# Mutating a minibinder against an Asgard flavodoxin-like protein

The target is a flavodoxin-like domain-containing protein from the Asgard group.

Target sequence: MKALLIYFTMGGRTKKAAKAIASALTEYEITYVPIEILGRFFKKMEAIDKQEKGDFSDIEEELIALDTAAEHDLIIIGMPTYGGKPPKVFDEIMNRLPNLSGKRVALFTTGRFTANKALENMKEQVEAADAEIIDQQAFNAFFRLGTKEPKKFGEELNQA

Starting binder sequence: QELTPEMFARGQAVIDEFTVKFEEQVKNGEIVDEGEDEPINISNFSLSQLRKMSPEQYERFFIQVTAEYMAAQGEYTFQ

In silico complex, binder last:
């Protein structure tokens, strides 16, 4: 089976969760679409400001990779949480993904306080695209995010 | 929008609350405080790393957490 694992990360928490999930997906050939904002604080803030203005030019290569989604049996999307919502890049990911009707999708979020709210927002958008959400999980951690819960989520996805 | 002194006071209170909770969980064997020797990542760090932050690292963390918490309360517009 083939999985497309899409994630956005700035602080590394969502990447850590994504890698732990992937480590448990032994029945899947995984294609990664890592959308990472690298660099020091100023570069990260500049990138977010661009995205808030609808400018995704810095990540165009990553977004083009979404064109292969139809070739995969499972789409996994992971996002950090910004004020109870996913980042603007999630809206653009949804715009770029080809027809998701009947596609199997798994969702996860990371955050300190409101990853559940971000997850619900993503769920609503994916359901509006008529996709089948096979599993979803929010990972809230005030301090460093551990790998135990993300790996368990991946084990559940691998058996689904 | 700017963070006010009142918002910073609330941010400090939430940091203190989670620090106490985490210390109790470590003491009780419910969790392990790992990653002490790793480079400090302000967005993903252990409690042991919090205690080692430079004043500049702590200030950035404090601003970030305060904004996140106040936004979660509906009292701050993030970004």
């Amino acid at each position: 089976m083939k999985a497309l694992l899409i994630y956005f990360t700035m602080g590394g928490r969502t990447k850590k969760a994504a890698k732990a999930i992937a480590s448990a997906l032994t029945e899947y050939e995984i294609t990664y679409v890592p959308i990472e904002i690298l660099g020091r604080f100023f570069k990260k803030m500049e990138a977010i400001d661009k995205q808030e203005k609808g400018d995704f030019s810095d990540i165009e290569e990553e977004l083009i990779a979404l064109d292969t989604a139809a070739e995969h049996d499972l789409i996994i999307i992971g996002m950090p949480t910004y004020g109870g919502k996913p980042p603007k890049v999630f809206d653009e990911i949804m715009n770029r993904l080809p027809n998701l009707s009947g596609k199997r999708v798994a969702l996860f979020t990371t955050g300190r306080f409101t990853a559940n709210k971000a997850l619900e927002n993503m769920k609503e958008q994916v359901e509006a695209a008529d996709a089948e959400i096979i599993d979803q999980q929010a990972f809230n951690a005030f301090f460093r995010l551990g790998t135990k819960e993300p790996k368990k989520f991946g084990e559940e996805l691998n058996q689904a | 929008q700017e963070l006010t002194p009142e918002m910073f006071a609330r941010g400090q209170a939430v940091i203190d609350e989670f620090t106490v909770k985490f210390e109790e969980q470590v003491k009780n064997g419910e969790i392990v405080d790992e990653g002490e020797d790793e480079p400090i990542n302000i967005s993903n760090f252990s409690l042991s790393q919090l205690r080692k932050m430079s004043p500049e690292q702590y200030e950035r963390f404090f601003i970030q957490v305060t904004a996140e918490y106040m936004a979660a309360q509906g009292e701050y517009t993030f970004q």

All structures and effects on binding here are computed, so they are presumably reasonable guesses rather than measurements.

## Trial 1

Problem: What does Tyr69Leu, in the binder's third helix, do?

Solution: It ranks far worse than the start. Tyr69 rests against target Phe113, whereas the leucine variant cannot be placed reliably on the target. The pairing of aromatic rings may be an anchor that leucine cannot reproduce.

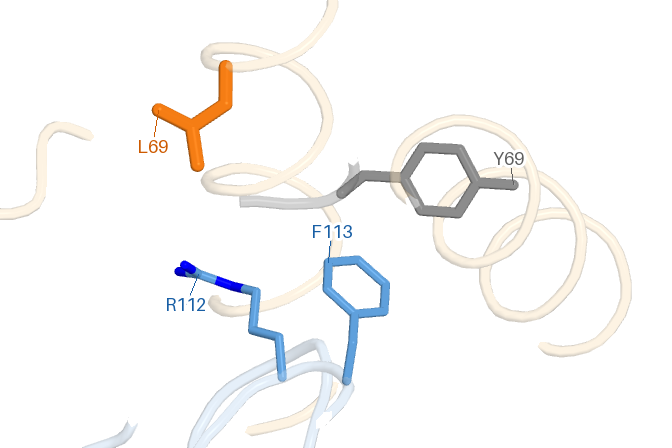
Tyr69Leu overlaid on the earlier pose near target Arg112 and Phe113, with the old side chain gray, the new one orange and target residues blue. Only one of the repeated predictions is pictured each time, with dashes for its possible hydrogen bonds; the discussion ignores those that don't recur across predictions.

## Trial 2

Problem: Ser46Met lengthens a side chain in the binder's central loop. What follows?

Solution: Predicted affinity is far lower than the start's. Ser46 only grazes target Arg144, yet with methionine the binding arrangement becomes uncertain. Perhaps the loop cannot accommodate the bulk.

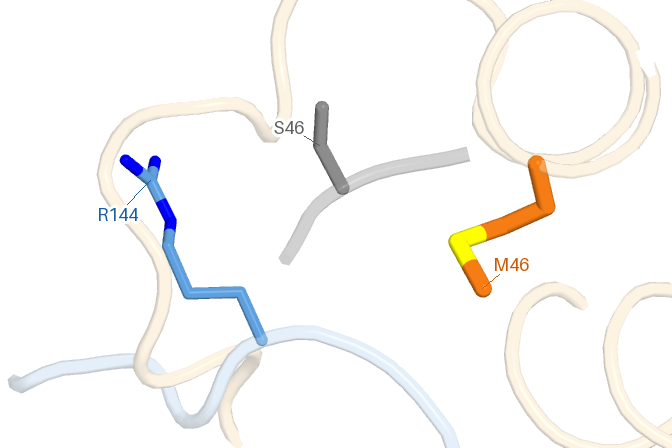
Ser46Met overlaid on the earlier pose, beside target Arg144.

## Trial 3

Problem: How does Arg60Glu, a charge reversal in the third helix, fare?

Solution: It ranks better and becomes the current lead. Arg60 lies against target Phe41. Glutamate keeps that contact, hydrogen-bonds to the Phe41 backbone and reaches target Arg40, whose positive charge probably favors an acidic neighbor.

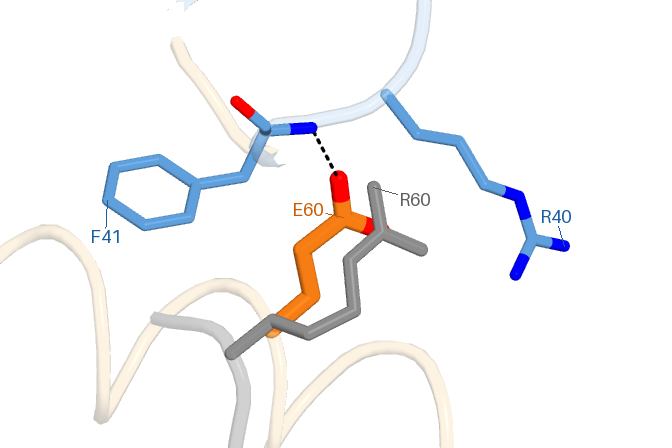
Arg60Glu with target Arg40 and Phe41.

## Trial 4

Problem: Phe18Glu trades a ring for an acid in the first helix. What happens?

Solution: The rank is about the same, and the current lead stays. Phe18 touches target Phe113 and Phe142, while glutamate keeps only Phe142. Binder Glu34 and Leu50 also lose contacts. The ring appears dispensable.

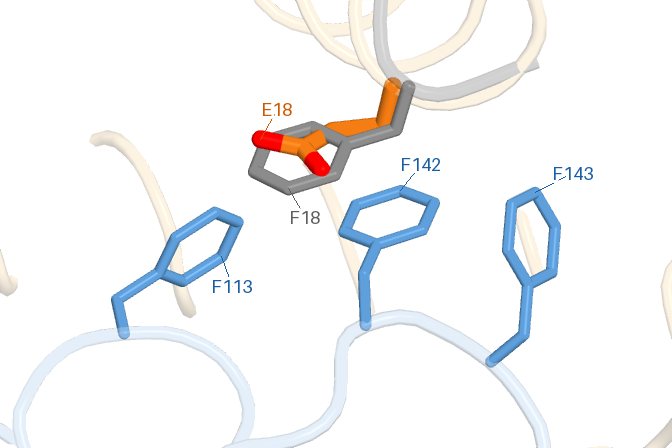
Phe18Glu with target Phe113, Phe142 and Phe143.

## Trial 5

Problem: What comes of shortening a loop acid with Glu34Asp?

Solution: Predicted affinity hardly moves, so Glu34 remains. Both residues hydrogen-bond through their backbone to target Arg144. Aspartate adds a salt bridge to it, with no evident benefit.

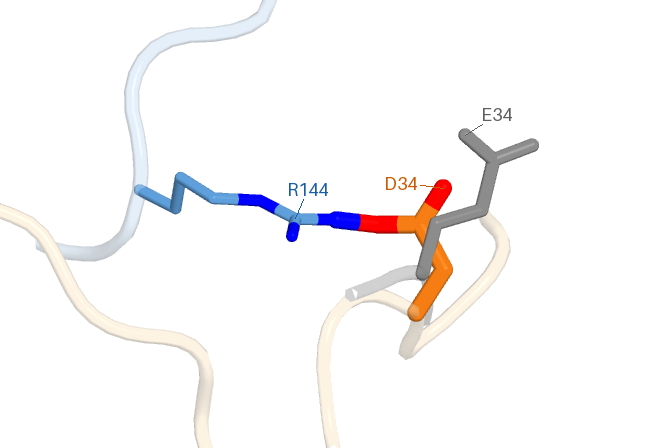
Glu34Asp beside target Arg144.

## Trial 6

Problem: How does the design respond to Phe45Pro in the central loop?

Solution: Predicted affinity is higher, and the mutation joins Arg60Glu in the current lead. Proline gives up packing against target Phe143 but keeps the backbone-to-backbone hydrogen bond with target Arg144. Binder Ser46 now leans on Arg144, while Glu34, Ser43 and Asn44 lose contacts. Proline may compensate by stiffening the loop in a suitable shape.

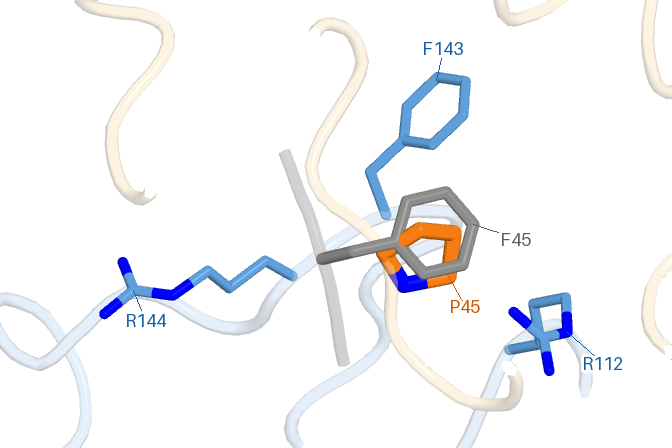
Phe45Pro with target Arg112, Phe143 and Arg144.

## Trial 7

Problem: Glu34Lys reverses a loop charge. Where does it rank?

Solution: It ranks about level with the current lead and is not kept. Glu34 by now forms a salt bridge with target Arg144, which lysine scarcely reaches. New contacts from binder Ser43 and Asn44 to target Gly11, Arg13 and Leu145 may offset the loss.

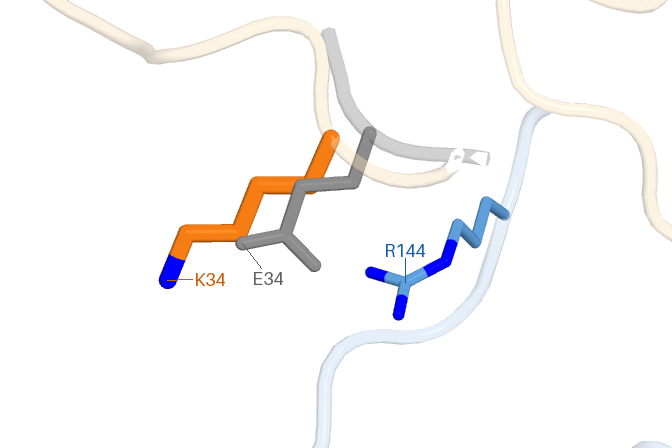
Glu34Lys beside target Arg144.

## Trial 8

Problem: What if Glu60Tyr puts an aromatic ring on the third helix?

Solution: The variant ranks worse. Tyrosine still meets target Phe41 but loses glutamate's hydrogen bond to that backbone and its salt bridge with target Arg40. Binder Ser43 and Gln64 also lose contacts. Packing alone seems a poor substitute for the acid.

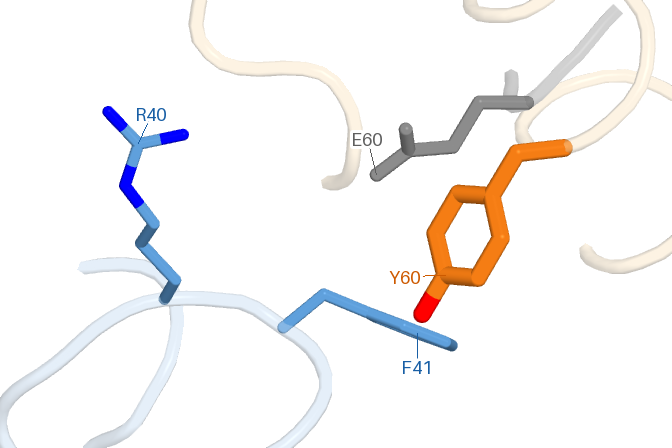
Glu60Tyr with target Arg40 and Phe41.

## Trial 9

Problem: What is the effect of Phe78Leu in the binder's tail?

Solution: Predicted affinity is essentially unchanged, and Phe78 stays. Its ring touches target Met45, Tyr82 and Gly83, while leucine reaches only Tyr82. A new hydrogen bond from the backbone of binder Gln79 to Tyr82 may make up the difference.

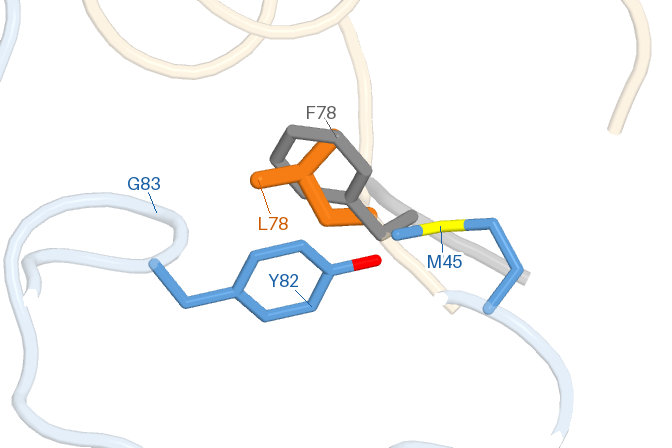
Phe78Leu with target Met45, Tyr82 and Gly83.

## Trial 10

Problem: How does Thr19Met, in the first helix, compare with the current lead?

Solution: It ranks worse. Threonine and methionine both merely brush target Phe143, so the contacts do not explain the drop.

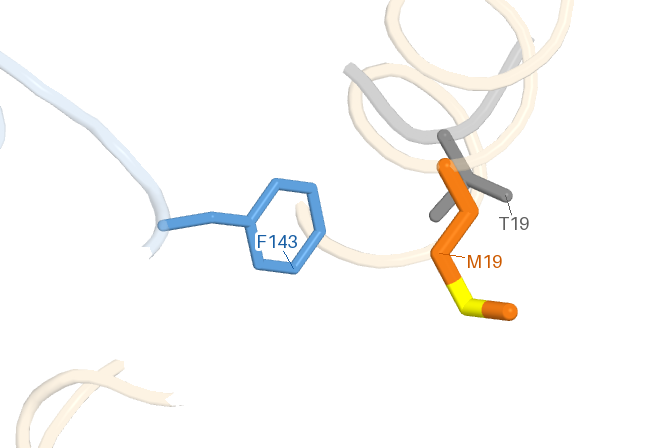
Thr19Met beside target Phe143.

## Trial 11

Problem: Leu50Asp brings a charge into the second helix. What is the result?

Solution: Predicted affinity is much lower. Leu50 sits against target Phe143, whereas aspartate finds no lasting partner and the binder shifts. Binder Asn41 and Ser43 lose hydrogen bonds, although Phe18 and Phe61 reach Phe143 and Glu38 pairs with target Lys16. Leucine may support the hydrophobic packing that positions the loop.

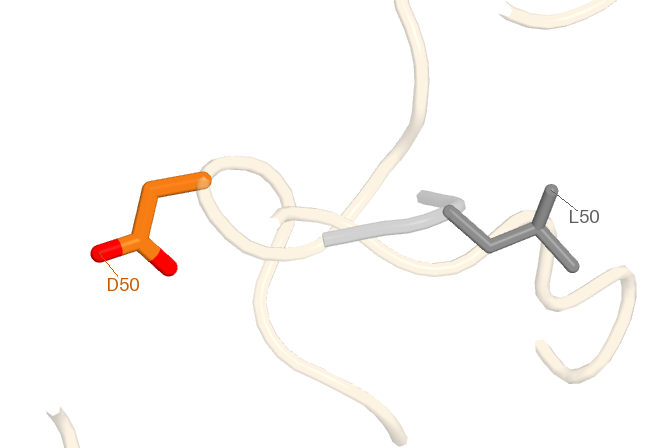
Leu50Asp, with the earlier binder overlaid on the variant's pose and no target residue near enough to draw.

## Trial 12

Problem: What does a positive charge, through Glu60Lys, do on the third helix?

Solution: Predicted affinity is lower. Glutamate's links to target Arg40 and Phe41 disappear, and lysine makes no consistent contact. Binder Ser43 and Gln64 again lose contacts. Repulsion from Arg40 is plausible, and fits arginine also ranking worse than glutamate.

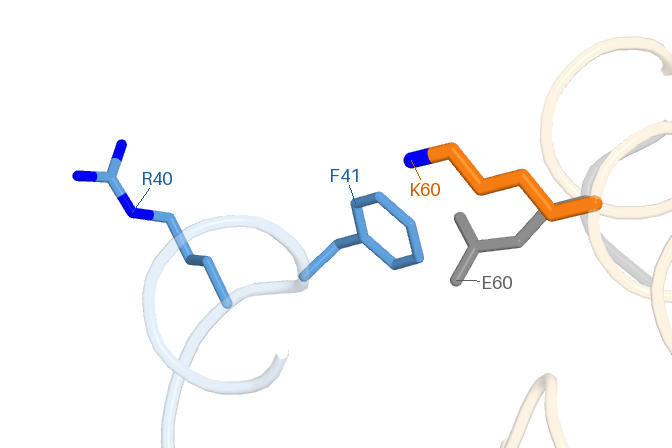
Glu60Lys with target Arg40 and Phe41.

## Trial 13

Problem: Pro45Glu places an acid in the central loop. How does it fare?

Solution: It ranks worse. Glutamate keeps the backbone bond to target Arg144 and adds a salt bridge with target Arg112, whose hydrogen bond to the binder backbone moves from Ser43 to Ile42. Proline's rigidity may be worth more than the added charge pair.

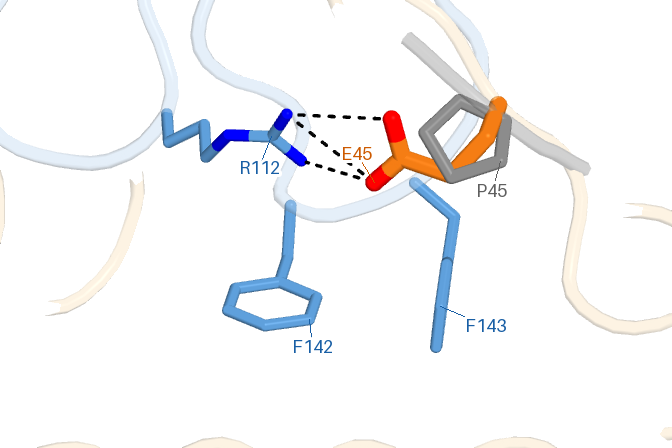
Pro45Glu with target Arg112, Phe142 and Phe143.

## Trial 14

Problem: What happens when Thr19Val replaces a hydroxyl with a methyl in the first helix?

Solution: The rank holds about steady, and Thr19 stays. Both residues only skim target Phe143. Valine shares threonine's compact, branched shape, which may be why it is tolerated better than methionine.

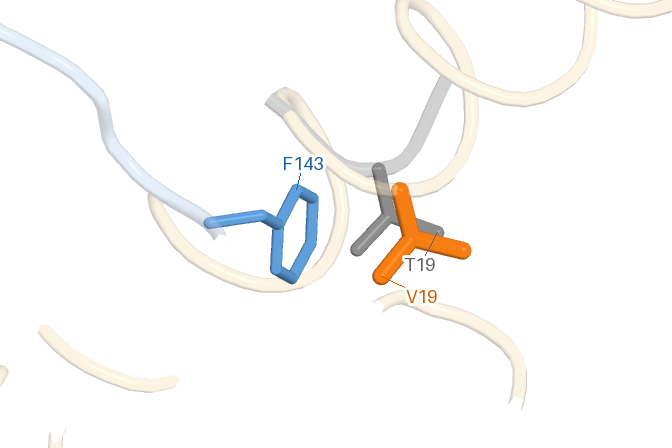
Thr19Val beside target Phe143.

## Trial 15

Problem: Where does Phe22Leu, also in the first helix, leave the design?

Solution: Predicted affinity is similar, so the current lead stands. Leucine preserves the contact with target Phe143, which binder Phe18, Pro45 and Phe61 now also touch. A smaller hydrophobic side chain seems sufficient.

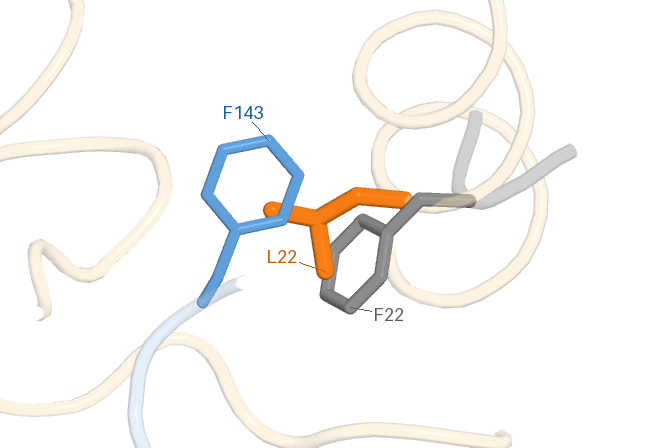
Phe22Leu beside target Phe143.

## Trial 16

Problem: Phe18Lys puts a long, basic side chain on the first helix. What follows?

Solution: It ranks far better and becomes the current lead. Phe18 at this stage touches only target Phe142, while lysine spans Phe142 and Phe143. Binder Ser43 and Asn44 gain contacts with target Gly11 and Leu145 respectively, though binder Asn41 and Leu50 lose theirs. Lysine may lay its carbon chain along the rings and attract them with its charge, a cation–π interaction that glutamate cannot offer.

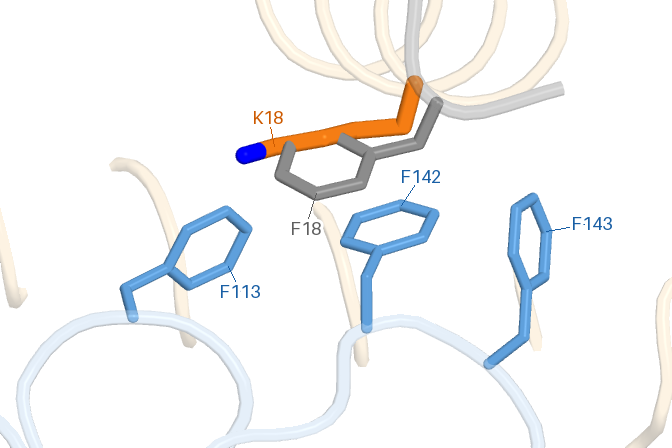
Phe18Lys with target Phe113, Phe142 and Phe143.

## What this target wants

The best design overall carries Phe18Lys/Phe45Pro/Arg60Glu, and its predicted affinity is far higher than the start's.

Final binder sequence: QELTPEMFARGQAVIDEKTVKFEEQVKNGEIVDEGEDEPINISNPSLSQLRKMSPEQYEEFFIQVTAEYMAAQGEYTFQ

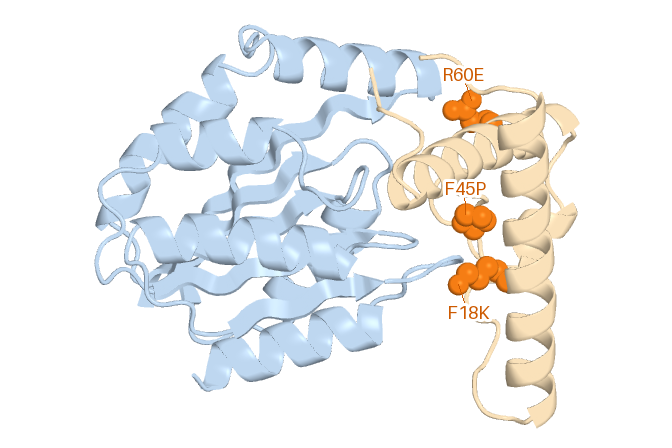
The final complex, with the target pale blue, the binder pale orange and the Phe18Lys/Phe45Pro/Arg60Glu side chains as orange spheres.

The predictions favor covering the target's Phe113, Phe142 and Phe143, with tyrosine at binder position 69, lysine at 18 and a hydrophobic residue at 22. They favor glutamate at 60, facing target Arg40 and Phe41, and proline at 45, where the binder's backbone pairs with target Arg144. Binder positions 34 and 78 tolerate the mutations tried.

In the binder, the predictions argue against leucine at 69, methionine in place of the small residues at 19 and 46, glutamate at 45, and tyrosine or a positive charge at 60. They also strongly favor leucine over aspartate at 50, even though Leu50 no longer packs against the target in the best design.